Client: The target is the hemin binding protein Hbp from Legionellaceae: MSLKTKLISFAAAMALTGSAFADESVCPKLSDIQAVGITMASQLAYNYYIGYAVNNYNTSSSWGFAIGPVEAESEEDTIDITNDILADLTSPGIPESGKDDDDLVCIYETGDPNLFAVAIKGYEEMSPMKFKRYIHK

My starting design is this nanobody: EVQLVESGGGLVQPGGSLTLSCAASGFTDSISIMAWYRQAPGKKRELVAGISKSGLTVYMDSVKGRFTISRDNAKNSVYLQMNSLRAEDTAVYYCAAFTITDLSLQRYWGQGTLVTVSS

The predicted pose of the binder on its target:
Amino acid sequence: MSLKTKLISFAAAMALTGSAFADESVCPKLSDIQAVGITMASQLAYNYYIGYAVNNYNTSSSWGFAIGPVEAESEEDTIDITNDILADLTSPGIPESGKDDDDLVCIYETGDPNLFAVAIKGYEEMSPMKFKRYIHK
Amino acid sequence: EVQLVESGGGLVQPGGSLTLSCAASGFTDSISIMAWYRQAPGKKRELVAGISKSGLTVYMDSVKGRFTISRDNAKNSVYLQMNSLRAEDTAVYYCAAFTITDLSLQRYWGQGTLVTVSS
């Protein structure tokens, strides 16, 4: 007669969690964005594109993440270019409340004054038009 | 004429403290995010700390607990209190400001202030 007891020690929540804001990642973690990658592209203007993806990024919300504008020959070329950029990003997102009370936007610094990386919270539909407000030529 | 003017950089010993200040002027739109970035020789510019208009903050991991960002919205100013400074904190520190309008996100940089941590 044996009891196989899995004692999963619930380490009682250590006081390592701070306030409701101790996790400064109100924005998706850059590593979670990098793990998903850029999967889509859209044309903003002739010769200029954005690469984007839609994912929860281990958060409770859906996000649209985009990089651009980039000069590219095609949508497929754009995905490759923007994934190379994404792999080199290192700065966490800075949260900002949009004009709508429910919208949150996160800005990820690219190091290039003409290049933007942004995430939009609550992105329900794959519509690249939403990114034009933040990524423009 | 938009300007961001940093001050407070200098030479300090390890374990010392500095306060950086940045005053924004000439903005016709409300400033959304203010932030401090730094760039050490041979390295990429990296975010040190950022603060939203409502006071939400973000810090890079290596400065948490040592640096504190704050802002004064009435003065359009952002501050970085740097404590327990280390040699690896040596860099040019840049103030940044962002405006978000219905039509655009715009990014502005200061010219930078040098912080040297050396004995």

How does it sit on Hbp?

Consultant: Numbering each chain sequentially, rather than by an antibody scheme, the binder's I33, L47, L56 and V58 cover a patch formed by Hbp's P92, I94 and P95, and its S32 hydrogen-bonds to neighboring E96. CDR3 lies across the target's I107, F116 and Y134, with salt bridges to K99 and E109. The structures, and every call on whether a mutation strengthens, weakens or maintains binding, are computed rather than measured. Each trial is compared with the parent, the best design so far.

Client: What does D102Y do? In CDR3, D102 forms the salt bridge with Hbp's K99.

Consultant: Predicted binding is reduced. The variant has no reliable placement on the target, but a neutral tyrosine cannot keep the charge pair, which may explain the loss.

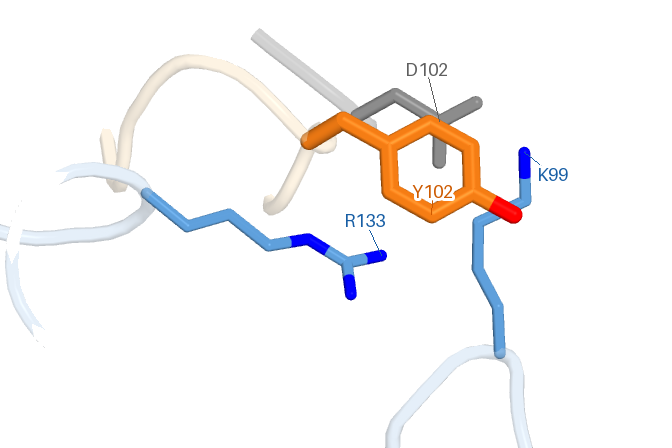
D102Y overlaid on the parent's pose, with the old side chain gray, the new one orange, and Hbp's K99 and R133 blue. In every panel, a dashed line is a polar contact in that particular model; a bond that most other predictions lack is treated as absent in the text.

Client: And S52F? This CDR2 serine only grazes the target's P95 and E96.

Consultant: It is disfavored by the calculation, and its binding geometry is uncertain. A phenyl ring may need more room than this spot offers.

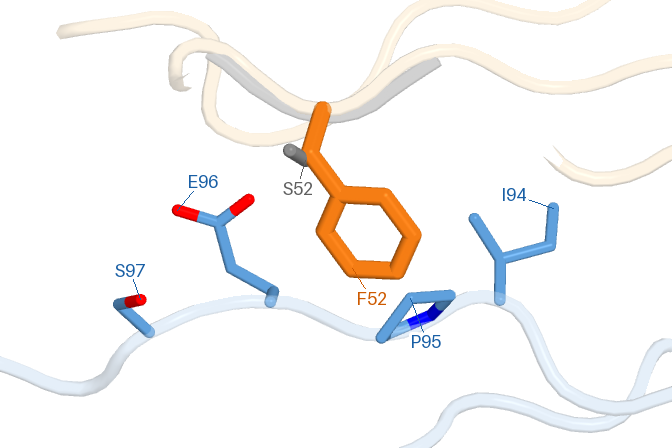
S52F superimposed on the parent's pose, beside Hbp's I94, P95, E96 and S97.

Client: S32 in CDR1 rests against Hbp's E96 and hydrogen-bonds to it. How does S32N fare?

Consultant: It underperforms in silico, with no dependable structure to inspect. Asparagine can also donate a hydrogen bond, so serine's shorter reach may be what suits the glutamate.

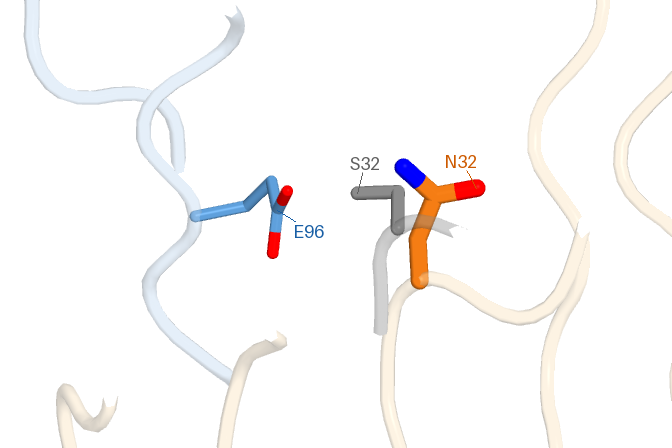
S32N next to Hbp's E96.

Client: What about R107V? This CDR3 arginine contacts the target's F116, pairs with E109, and hydrogen-bonds to the backbone of D112, P113 and L115.

Consultant: Computed binding goes down. The new contacts are unresolved, but valine has neither the charge nor the side-chain donors for that network, a likely cause.

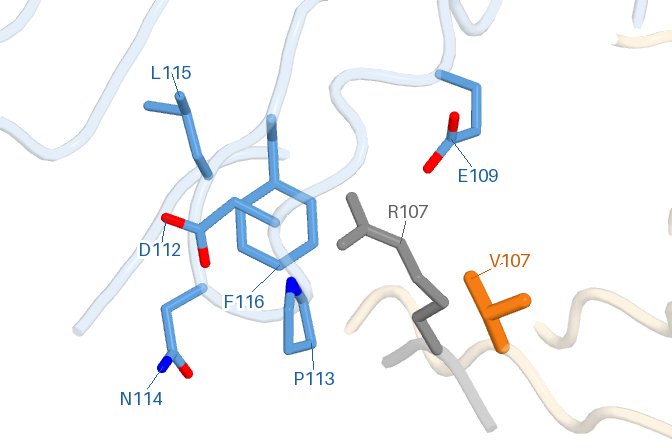
R107V with Hbp's E109 and the stretch from D112 to F116.

Client: V58 in CDR2 sits against Hbp's P92 and I94. What happens with V58H?

Consultant: It is expected to hurt badly. No trustworthy pose emerges, though a larger, polar ring is plausibly a poor match for these nonpolar side chains.

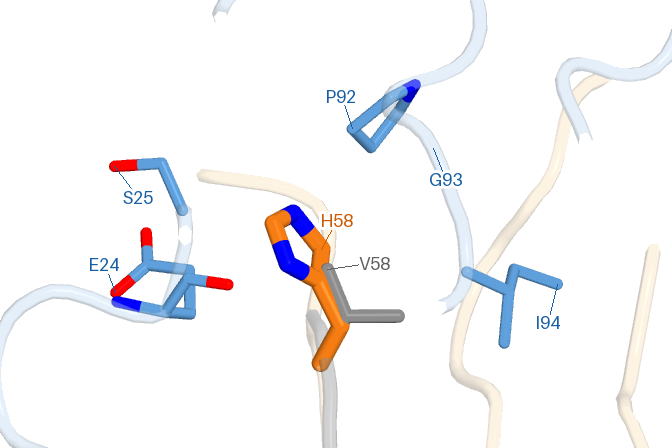
V58H overlaid on the parent's pose, with Hbp's E24, S25, P92, G93 and I94.

Client: Back at the aspartate that pairs with Hbp's K99, how does D102W do?

Consultant: The calculation disfavors it and leaves its placement unclear. As with tyrosine, aromatic surface apparently cannot stand in for the negative charge.

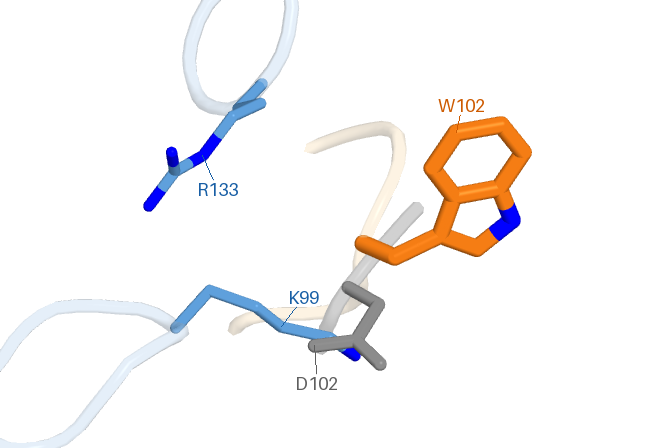
D102W near Hbp's K99 and R133.

Client: And L105W? This CDR3 leucine nestles against the target's I107, F116 and Y134, and its backbone bonds to that of R133.

Consultant: Predicted binding is sharply reduced. The contacts cannot be assigned with confidence, but tryptophan is probably too bulky for this hydrophobic site and may disturb the backbone pairing.

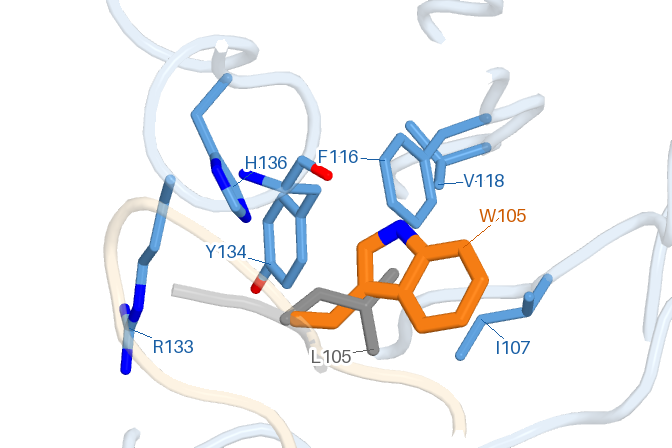
L105W placed on the parent's pose, among Hbp's I107, F116, V118, R133, Y134 and H136.

Client: What does V58L do at the contact with Hbp's P92 and I94?

Consultant: It underperforms in silico and gives no settled pose. Leucine keeps the nonpolar character, so together with histidine it suggests that valine's compact, branched shape matters too.

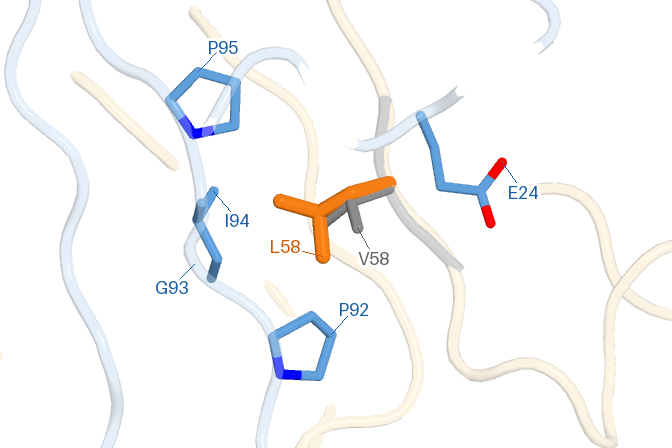
V58L overlaid on the parent's pose, near Hbp's E24 and P92 through P95.

Client: S104 in CDR3 leans on the target's H136. How about S104G?

Consultant: Computed binding goes up greatly, and this variant becomes the parent. Glycine only brushes Hbp's R133, Y134 and H136, but contacts appear elsewhere. The binder's L105 pairs backbone to backbone with Hbp's Y134, its I33 backbone bonds to E96, and its K44 forms a salt bridge with D88. Glycine's small size and backbone freedom may let the loop, and with it the whole nanobody, settle better.

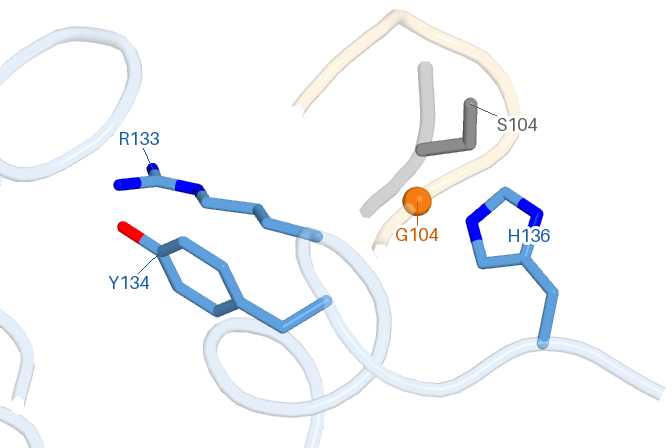
S104G with Hbp's R133, Y134 and H136.

Client: On this parent, D102 still pairs with Hbp's K99. What does D102Q do?

Consultant: It is strongly disfavored by the calculation. Glutamine hardly reaches the target's K99 and H136. The binder's T101 gains a backbone hydrogen bond to K99, while its I33 loses the one to E96. All three replacements remove the charge, which points to the salt bridge as the useful feature.

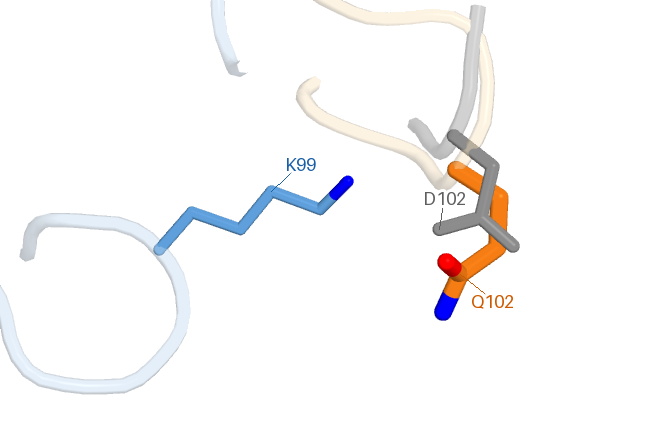
D102Q beside Hbp's K99.

Client: And I100S? In the parent, this CDR3 isoleucine lies against Hbp's K99 and Y134.

Consultant: Predicted binding falls steeply. There is no reliable pose, but serine presumably gives up the nonpolar packing against the lysine's carbon chain and the tyrosine ring.

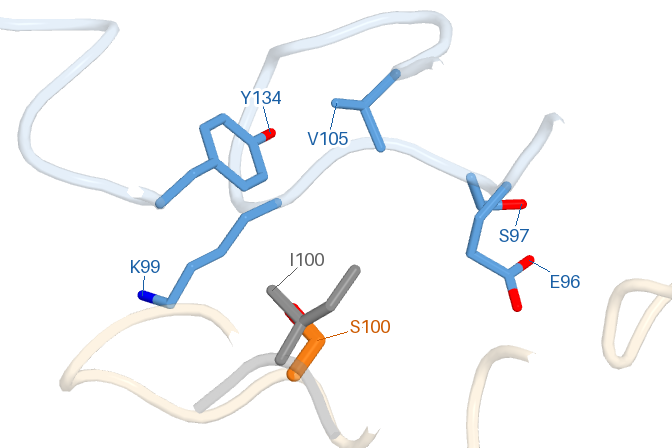
I100S superimposed on the parent's pose, with Hbp's E96, S97, K99, V105 and Y134.

Client: L103 in CDR3 makes a backbone hydrogen bond to the target's H136. What about L103G?

Consultant: Predicted binding is essentially unchanged, and the parent keeps its leucine. Glycine makes only glancing contact with H136, so neither the leucine side chain nor that bond seems to contribute much.

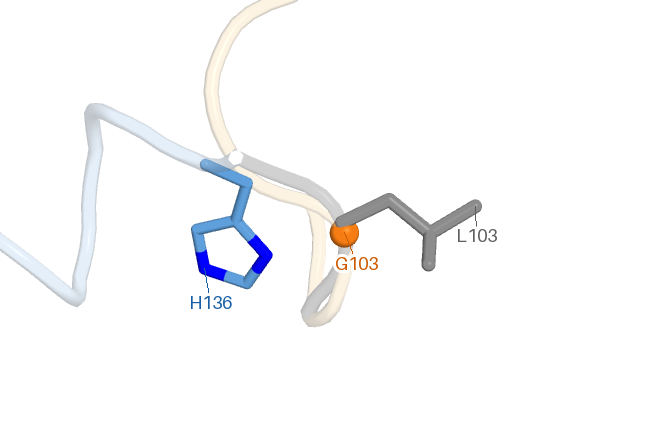
L103G near Hbp's H136, with the parent laid onto the variant's pose.

Client: How does S32D fare, at the serine that hydrogen-bonds to Hbp's E96?

Consultant: It is expected to hurt. Aspartate still touches E96, bringing two negative charges together, and repulsion is the likely cost. The binder's I33 loses its backbone bond to E96, its R107 trades packing against E109 for P113, and its L105 gains a backbone bond to H136.

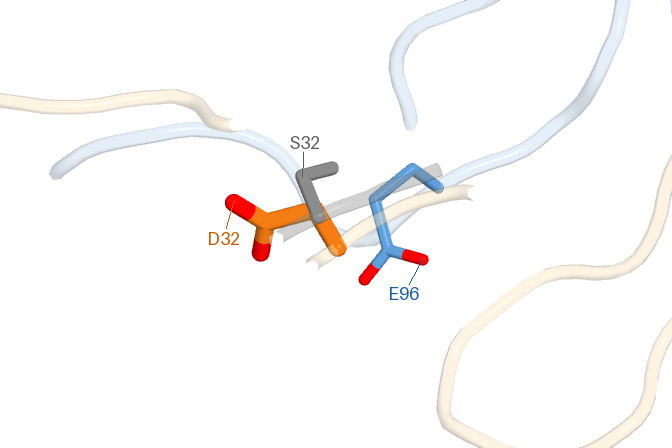
S32D next to Hbp's E96.

Client: F98 in CDR3 rests on the target's I107. What happens with F98T?

Consultant: Computed binding drops. Threonine loses that contact and only skims Hbp's E109. Although the binder's Y37 gains a hydrogen bond to E109, its I33, K44 and L47 lose polar links to the target's E96, D88 and S91, respectively. The ring probably fills space that helps seat the wider interface.

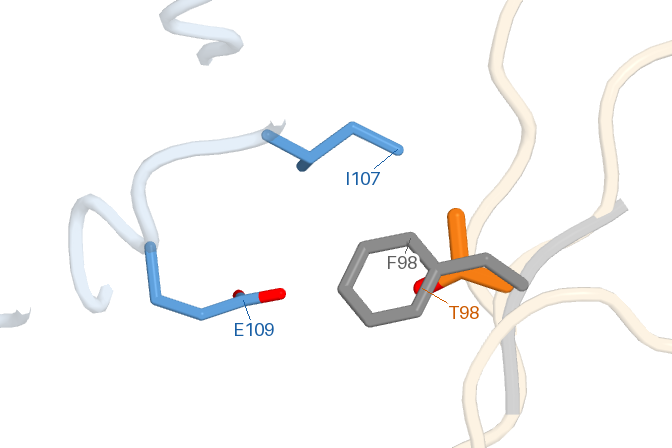
F98T with Hbp's I107 and E109.

Client: And G104Y, where glycine lightly touches Hbp's R133, Y134 and H136?

Consultant: It underperforms in silico by a wide margin. Tyrosine lies against H136, and the binder's L105 shifts its backbone pairing from Y134 back to R133, which also bonds to the binder's T101 again. Hbp's K99 loses both its packing with I100 and its salt bridge with D102. As with serine, a side chain here seems to push CDR3 into a less favorable alignment.

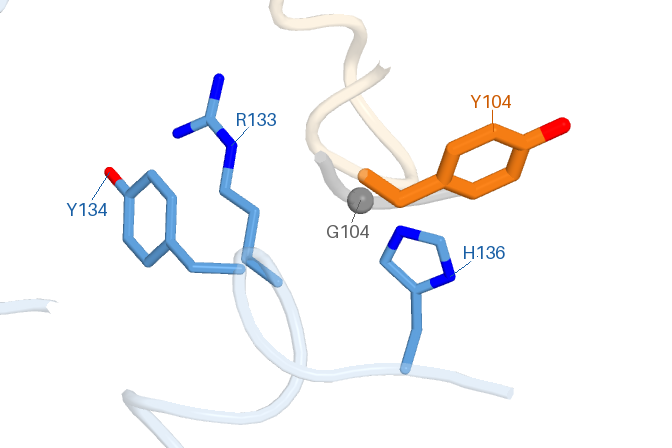
G104Y with Hbp's R133, Y134 and H136.

Client: What does F98Y do to the ring resting on Hbp's I107?

Consultant: It is favored by the calculation and is carried forward into the parent. Tyrosine keeps the I107 contact and adds a hydrogen bond to the target's E109, though the binder's L47 loses its backbone bond to S91. The gain likely comes from giving the glutamate a hydroxyl partner while preserving the aromatic packing.

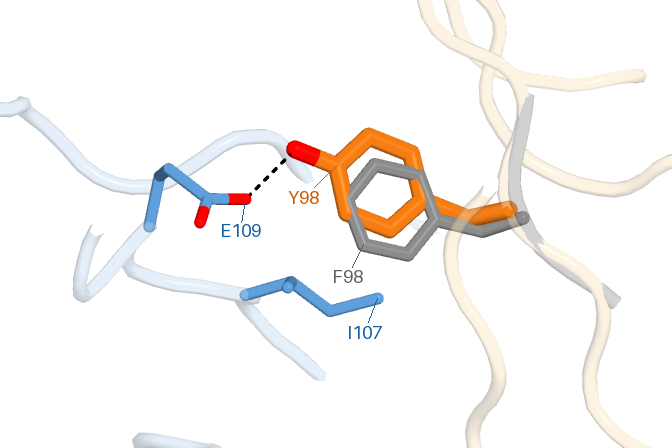
F98Y with Hbp's I107 and E109.

Client: G50 in CDR2 has only slight contact with the target's I94. How about G50M?

Consultant: Predicted binding is greatly reduced. Methionine does pack against I94, and the binder's Y37 gains a hydrogen bond to E109. However, its I33 loses the backbone bond to E96, and its Y98 and W109 come away from Hbp's I107 and E109, respectively. The added bulk may prop the two surfaces apart.

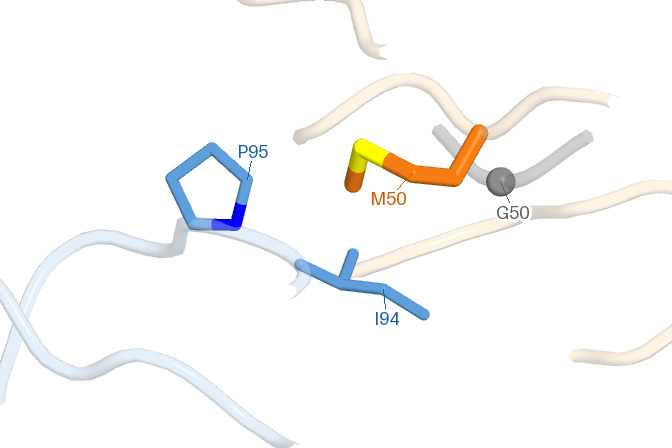
G50M beside Hbp's I94 and P95.

Client: Which design ranks highest overall?

Consultant: S104G+F98Y, which far outperforms the starting design in silico and has a confidently predicted interface. Its sequence is: EVQLVESGGGLVQPGGSLTLSCAASGFTDSISIMAWYRQAPGKKRELVAGISKSGLTVYMDSVKGRFTISRDNAKNSVYLQMNSLRAEDTAVYYCAAYTITDLGLQRYWGQGTLVTVSS

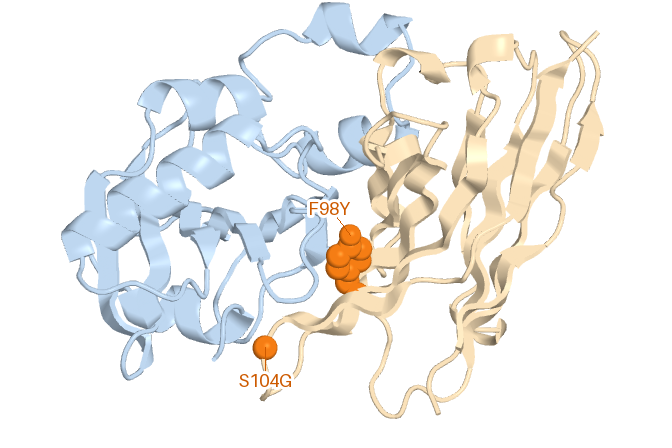
The whole final complex, with Hbp pale blue, the nanobody pale orange, and the S104G+F98Y positions as orange spheres.

Client: So what does Hbp want from a binder?

Consultant: The predictions favor closely fitted nonpolar side chains at the center: the binder's L105 against Hbp's I107, F116 and Y134, its I100 against K99 and Y134, and a compact V58 against I94. At binder position 98 they favor an aromatic ring on the target's I107, preferably tyrosine, which also reaches E109.

Around that core they favor matched polar partners on the binder: serine at 32 for Hbp's E96, aspartate at 102 for K99, and arginine at 107 for E109 and the nearby loop backbone. Glycine is preferred at 104, apparently to let CDR3 pair with the backbone of Hbp's Y134, while position 103 tolerates losing its side chain.

They argue against extra bulk at binder positions 50, 52, 58, 104 and 105, small polar residues at 98 and 100, removing the charge at 102 or 107, and placing an acid beside Hbp's E96. A new local contact, as at 50 or 104, can cost more in predicted binding than it brings if the rest of the interface has to shift.